# A minibinder on the surface of a cupin protein

The surface covered by the binder took in loops near the target's N-terminus, an adjoining patch of strands and an extended C-terminal stretch. The target was a cupin domain-containing protein from Phyllobacteriaceae, and the binder was a helical, 93-residue design. All structures and binding outcomes here were computed, and none came from an assay.

Target sequence: MPMILSRSDQKPSPGGTVLFEGGEHGAPVSLFLIDTAKGEGPGLHRHPYPEMWVIHEGAARFVVGDDEHIAGPGDLVLVEACIWHGFKSIGDVRLKATCIHSNGCVIQEFKANLQD

Starting binder: SEEKEIIYKEVKELLESEEFQKKFEEMKTASNDEKTKLLSEMAQKILKEFGLNPADVDVNKLMKKLYKIVKDDENAEKHKEELIQFVIKNVLK

Modelled complex:
């Protein structure tokens, strides 16, 4: 029998995003099912592995290294390992996307600007 | 509400825990890179304890609120209060 985690059995955060760490089930990937309100998103962070995105609805402004990029529905995004990056939901509707981490669990480091 | 009071107590206990007190003390003499790593660790611990997803939370704002507790020691209790309210707002979204 395949494992099926129905939508009703998923446990979204208060903000709506679901995290599935495949390593707990023998899979070498993890997923974020992104559901992010306009203006929200993490700041700069990085992972020791690449991540890939599929944008389903809304729009995201990505910061990757020193560059900014806007992605919309149907776009694929690849962020290389070890690169500081972040995103913000910028569309008039919620950002809905799948973010795929090439690791069985999430490893991340967040960056802060400590300047006034 | 009773939910807000429970969250308030739990965040306050975490901020005043031995682990967090040690990290706050370490930040006083740390380089900026080391401070950022300590703040990231503390922020991620808060997110995990309260079931928050970093994709939905302004983690940089959380890290800045943590940093203010150490940087502006004269007003540390005020900054703890502001951080607690930030967590409550995100948990009860």
């Amino acid at each position: 029998m395949p494992m099926i985690l129905s939508r009703s059995d998923q446990k979204p955060s208060p903000g709506g995003t679901v995290l599935f760490e495949g390593g707990e089930h023998g899979a070498p990937v993890s997923l974020f099912l992104i559901d992010t309100a306009k203006g929200e998103g993490p700041g700069l962070h990085r992972h020791p592995y690449p991540e890939m995105w599929v944008i389903h609805e809304g729009a995201a402004r990505f910061v990757v290294g020193d560059d900014e990029h806007i992605a919309g529905p149907g776009d694929l995004v690849l962020v290389e390992a070890c690169i500081w990056h972040g995103f913000k939901s910028i569309g008039d509707v919620r950002l809905k996307a799948t973010c795929i981490h090439s690791n069985g669990c999430v490893i991340q480091e967040f960056k802060a600007n400590l300047q006034d | 509400s009773e939910e807000k009071e429970i969250i308030y107590k739990e965040v306050k206990e975490l901020l005043e825990s031995e682990e967090f007190q040690k990290k706050f003390e370490e930040m006083k003499t740390a380089s900026n890179d080391e401070k950022t790593k300590l703040l990231s660790e503390m922020a991620q611990k808060i997110l995990k304890e309260f079931g928050l997803n970093p994709a939905d939370v302004d983690v940089n704002k959380l890290m800045k609120k943590l940093y203010k507790i150490v940087k502006d020691d004269e007003n540390a209790e005020k900054h703890k209060e502001e951080l607690i309210q930030f967590v409550i707002k995100n948990v009860l979204k």

Each candidate was made from, and compared with, the best design so far, called the parent. Residues belong to the binder unless marked as the target's.

## Helices 3 and 4 and the target's C-terminal stretch

Candidate 1 was T36Y+N60T. T36 had rested against target K111 and A112, while N60 hydrogen-bonded to the backbone of target L44 and K111. We read the prediction as a loss for binding. No reliable pose emerged, but tyrosine may have crowded the site, or threonine fallen short of the backbone.

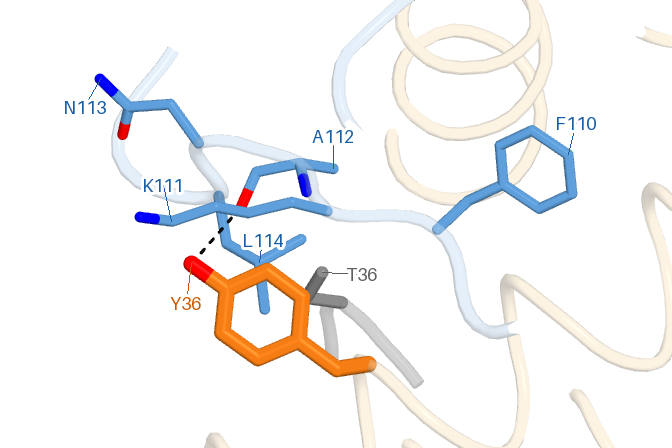
T36Y near target K111 and A112, with the old side chain gray, the new one orange and target residues blue. Here and below, any dashes link polar atoms that lie close in one sampled model; the discussion ignores those that don't recur across predictions.

Candidate 2, Q44K+L52M, replaced a glutamine hydrogen-bonded to the backbone of target Q108 and a leucine lying against target P14. Computed binding was far weaker. The binder could not be placed with confidence; losing the amide or leucine's branched shape may have mattered.

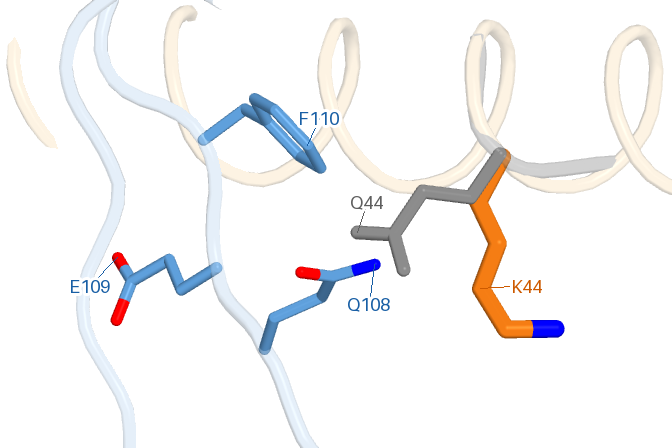
Q44K by target Q108–F110, overlaid on the parent's pose.

Candidate 3, Q44M+D58E, changed that glutamine again, along with a loop aspartate that had no stable target contact. It was predicted to rank below the parent. Its pose was uncertain too, though methionine could not have donated glutamine's side-chain hydrogen bond.

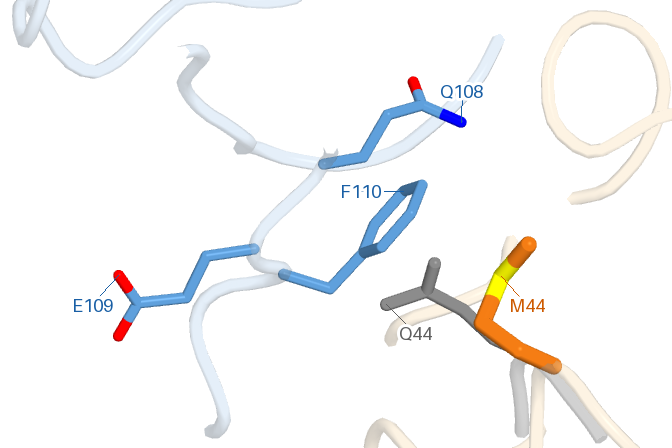
Q44M beside target Q108–F110.

## The central loop and nearby helices

Candidate 4 was A55M+K93R. A55 had only grazed a patch including target T17, I34 and F87, and K93 formed a salt bridge with target E40. The prediction was a gain for binding, and this became the parent. M55 packed against target T17, F32 and I34, while R93 kept the bridge and reached target P14 and G15. Methionine plausibly filled hydrophobic space that alanine had left empty, but either substitution could have contributed.

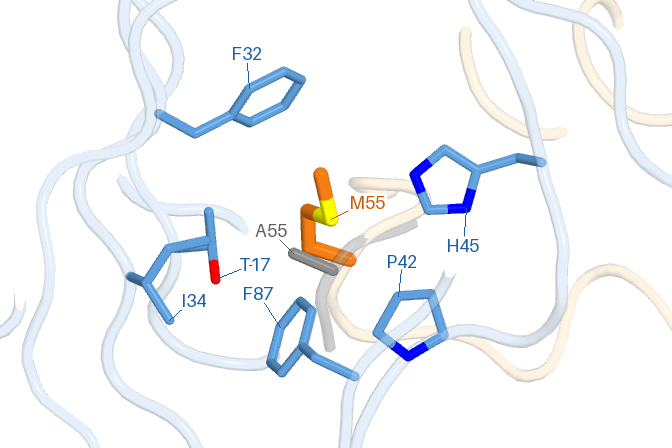
A55M among target T17, F32, I34 and F87.

Candidate 5, Y67R+V91P, altered a tyrosine resting on target L114 and a valine that brushed target P14. Modelled binding came out much weaker. There was no dependable pose, but proline, lacking a backbone NH, may have disrupted helix 5.

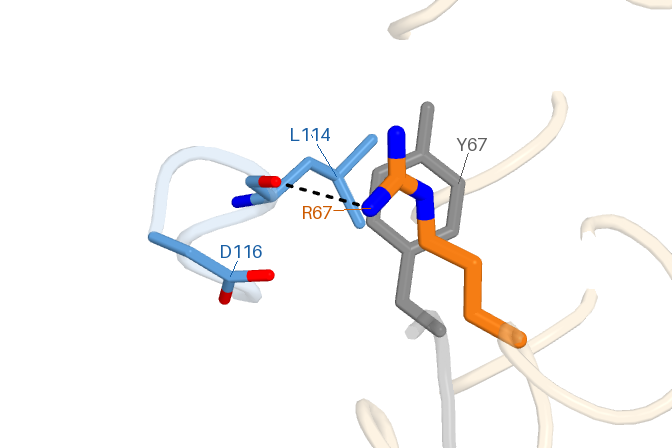
Y67R near target L114 and D116.

Candidate 6 was D56E+N60F. D56 had hydrogen-bonded to target S13, G16 and T17, and N60 to the backbone of target K111. It likely ranked far below the parent. E56 kept those bonds, whereas F60 traded its hydrogen bond for packing on target G43, L44, K111 and A112. N32 and T36 lost contacts, suggesting that added bulk had shifted helix 3 against the target.

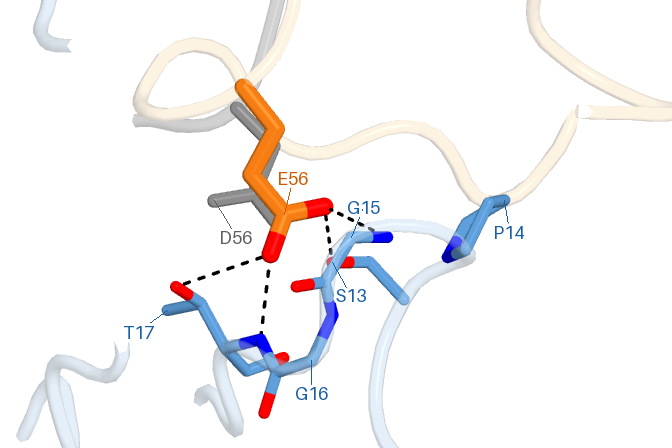
D56E beside target S13–T17.

Candidate 7, V91F, enlarged the valine at the fringe of target P14. It was predicted to be a non-event for binding and was not kept. The ring hardly reached P14 either, so it probably buried little extra surface.

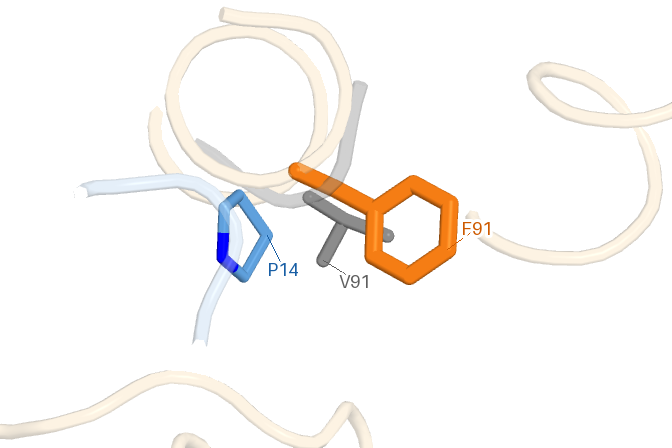
V91F near target P14.

## Helix 3 and the residues around target F110

Candidate 8, Q44N, shortened the glutamine that bonded to the backbone of target Q108 and lay against target F110. Computed binding was tighter, making this the new parent. N44 kept both interactions and also bonded to the Q108 side chain. S40, A43 and P54 gained packing on target E109, F110 and Q108, respectively, so the shorter amide seemingly let the binder sit closer.

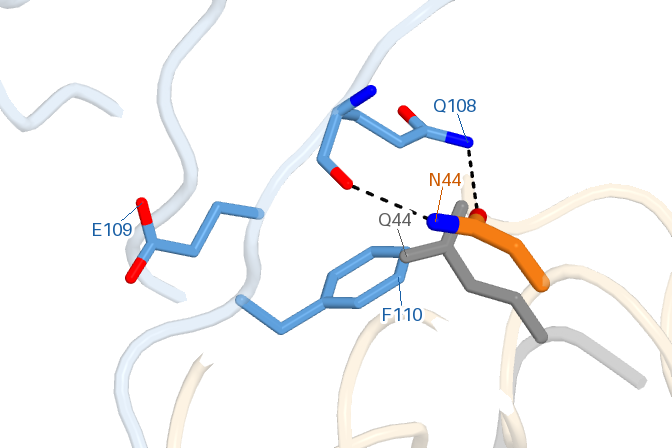
Q44N against target Q108–F110.

Candidate 9 was K37Y+L52G. K37 had skimmed target E109, and L52 covered target P14. The predicted rank fell well below the parent's. Y37 remained marginal, G52 lost the proline contact, and R93 lost its salt bridge. Glycine may have both removed hydrophobic packing and loosened the loop.

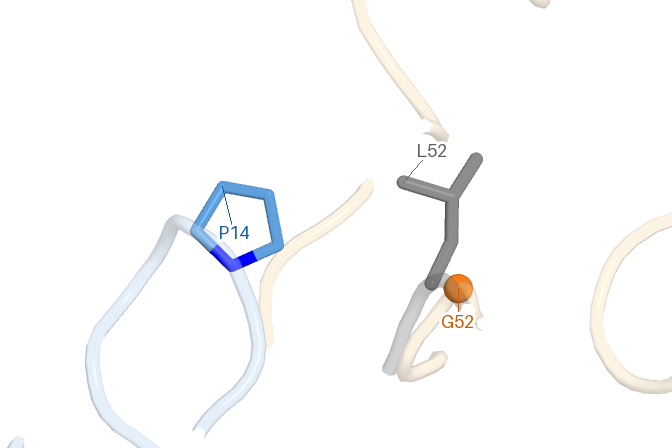
L52G opposite target P14.

Candidate 10, K37R+M63Y, changed the same lysine and a methionine packed on target F110 and A112. The models pointed to a large loss for binding. R37 made no lasting contact. Y63 kept the packing and bonded to the F110 backbone, but S40 lost its own bond there and A43 lost contact. The rigid ring probably displaced helix 3.

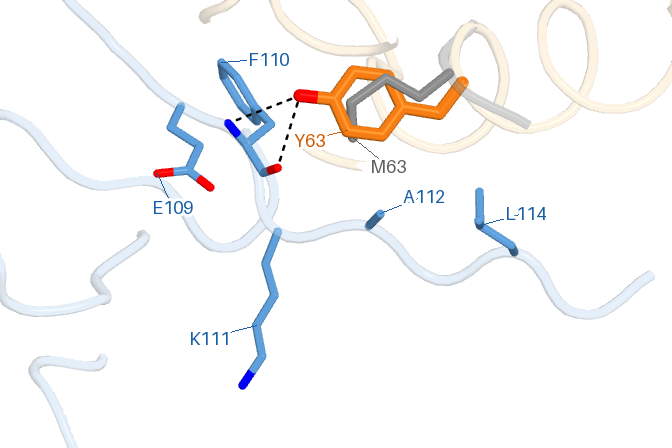
M63Y beside target F110 and A112.

Candidate 11 was K4E+T36A. K4 had no regular target contact, while T36 touched target E109 and A112. Computed binding was essentially unaltered, and the parent stayed. E4 remained off the interface and A36 only grazed A112, suggesting that threonine's packing had contributed little.

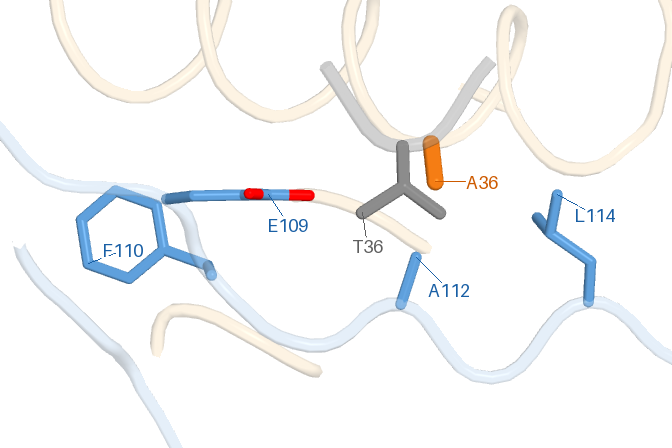
T36A near target E109 and A112.

## The central loop and the flanks of the interface

Candidate 12 was N53V+D56N. N53 had lain against target T17 and F32, and D56 hydrogen-bonded to target S13 and T17. It was predicted to outrank the parent and replaced it. V53 added packing on target S13, while N56 switched its hydrogen bonding to target E40. M55 gained a backbone-to-backbone bond with target G41, and K48 a salt bridge with target E21. Valine plausibly suited the aromatic F32, and a neutral amide the acidic E40, though neither was tried alone.

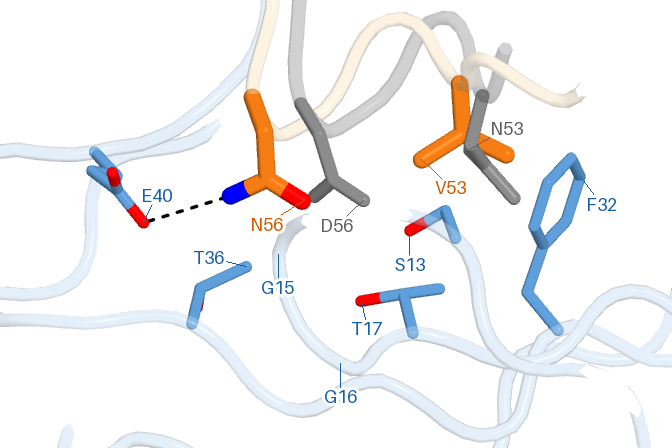
N53V+D56N with target S13, T17, F32 and E40.

Candidate 13, N56D+Y67E, reverted the asparagine bonded to target E40 and replaced the tyrosine on target L114. The predicted effect on binding was negligible, so neither was kept. D56 bonded to target S13 and G15, and E67 still touched L114. This hinted that V53 had mattered more than N56, although Y67E clouded the comparison.

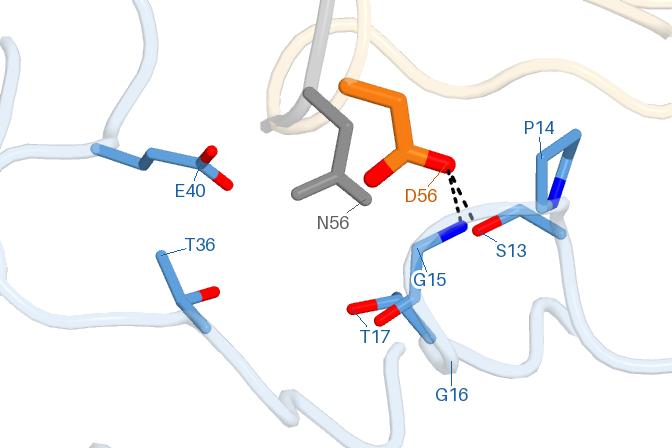
N56D among target S13, G15 and E40.

Candidate 14, T36S+Y67E, changed the residues packed on target A112 and L114, respectively. Modelled binding stayed about level, as did the choice of parent. S36 bonded to the backbone of target F110, while E67 scarcely reached L114. The tyrosine ring appeared dispensable.

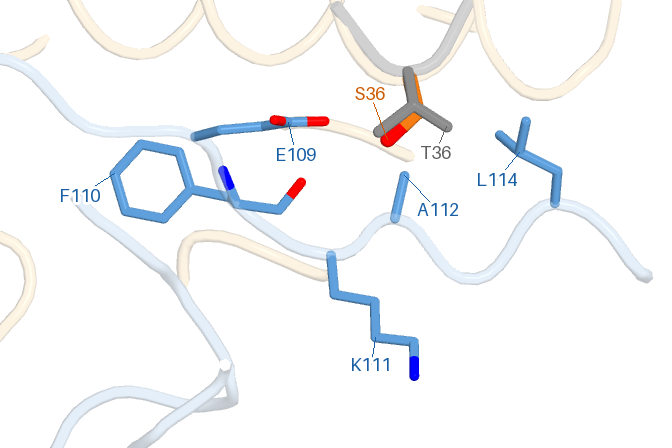
T36S near target F110 and A112.

Candidate 15, K71S, replaced the lysine salt-bridged to target D116. It likely ranked alongside the parent and was not adopted. Serine made no stable contact; the bridge to the target's terminal residue was probably too exposed to be worth much.

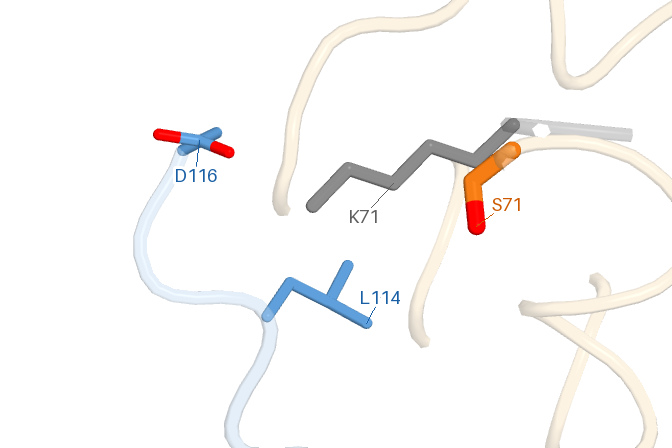
K71S near target L114 and D116.

Candidate 16 was M55V+K64L. M55 had packed on target F32, I34, T36 and F87, and K64 on target N113. We read the prediction as a large loss for binding. No trustworthy pose was found. Short, branched valine may have underfilled the patch, though K64L could also have been responsible.

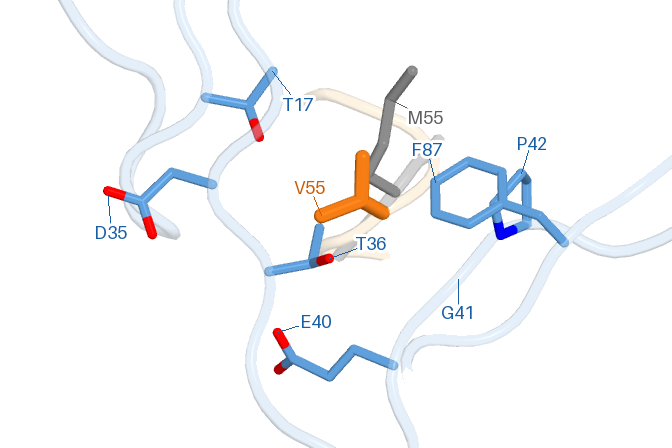
M55V near target T36, G41 and F87, overlaid on the parent's pose.

## The resulting interface

The best design overall was candidate 12, carrying Q44N+N53V+A55M+D56N+K93R. It was predicted to bind far better than the start, with a confidently modelled interface.

Final binder: SEEKEIIYKEVKELLESEEFQKKFEEMKTASNDEKTKLLSEMANKILKEFGLVPMNVDVNKLMKKLYKIVKDDENAEKHKEELIQFVIKNVLR

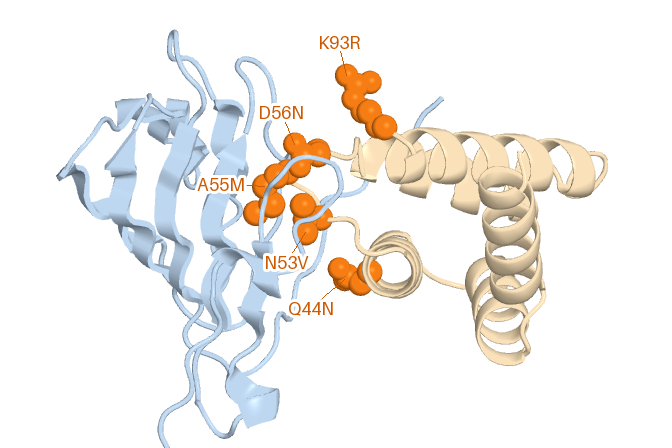
The final complex, with the target pale blue, the binder pale orange and side chains differing from the start as orange spheres.

## What this target wanted

The predictions favored hydrophobic packing in two places. In the loop, a long, flexible methionine at 55 reached target F32, I34 and F87, with valine at 53 alongside and leucine at 52 on target P14. Around target F110, the packing came from A43, L47, P54, V59 and M63.

They also favored compact polar side chains: S40 and N60 for the target's exposed backbone, and N44 for target Q108, the only gain traced to a single substitution. Position 56 accepted asparagine or aspartate, and 36 accepted small residues. Y67 and K71 looked replaceable, and R93 made no steady contact in the final model.

The changes to avoid were aromatic bulk at 36, 60 or 63, loss of the amide at 44, shorter side chains at 52 or 55, and proline at 91. Each came from a paired substitution, so these warnings remained inferences.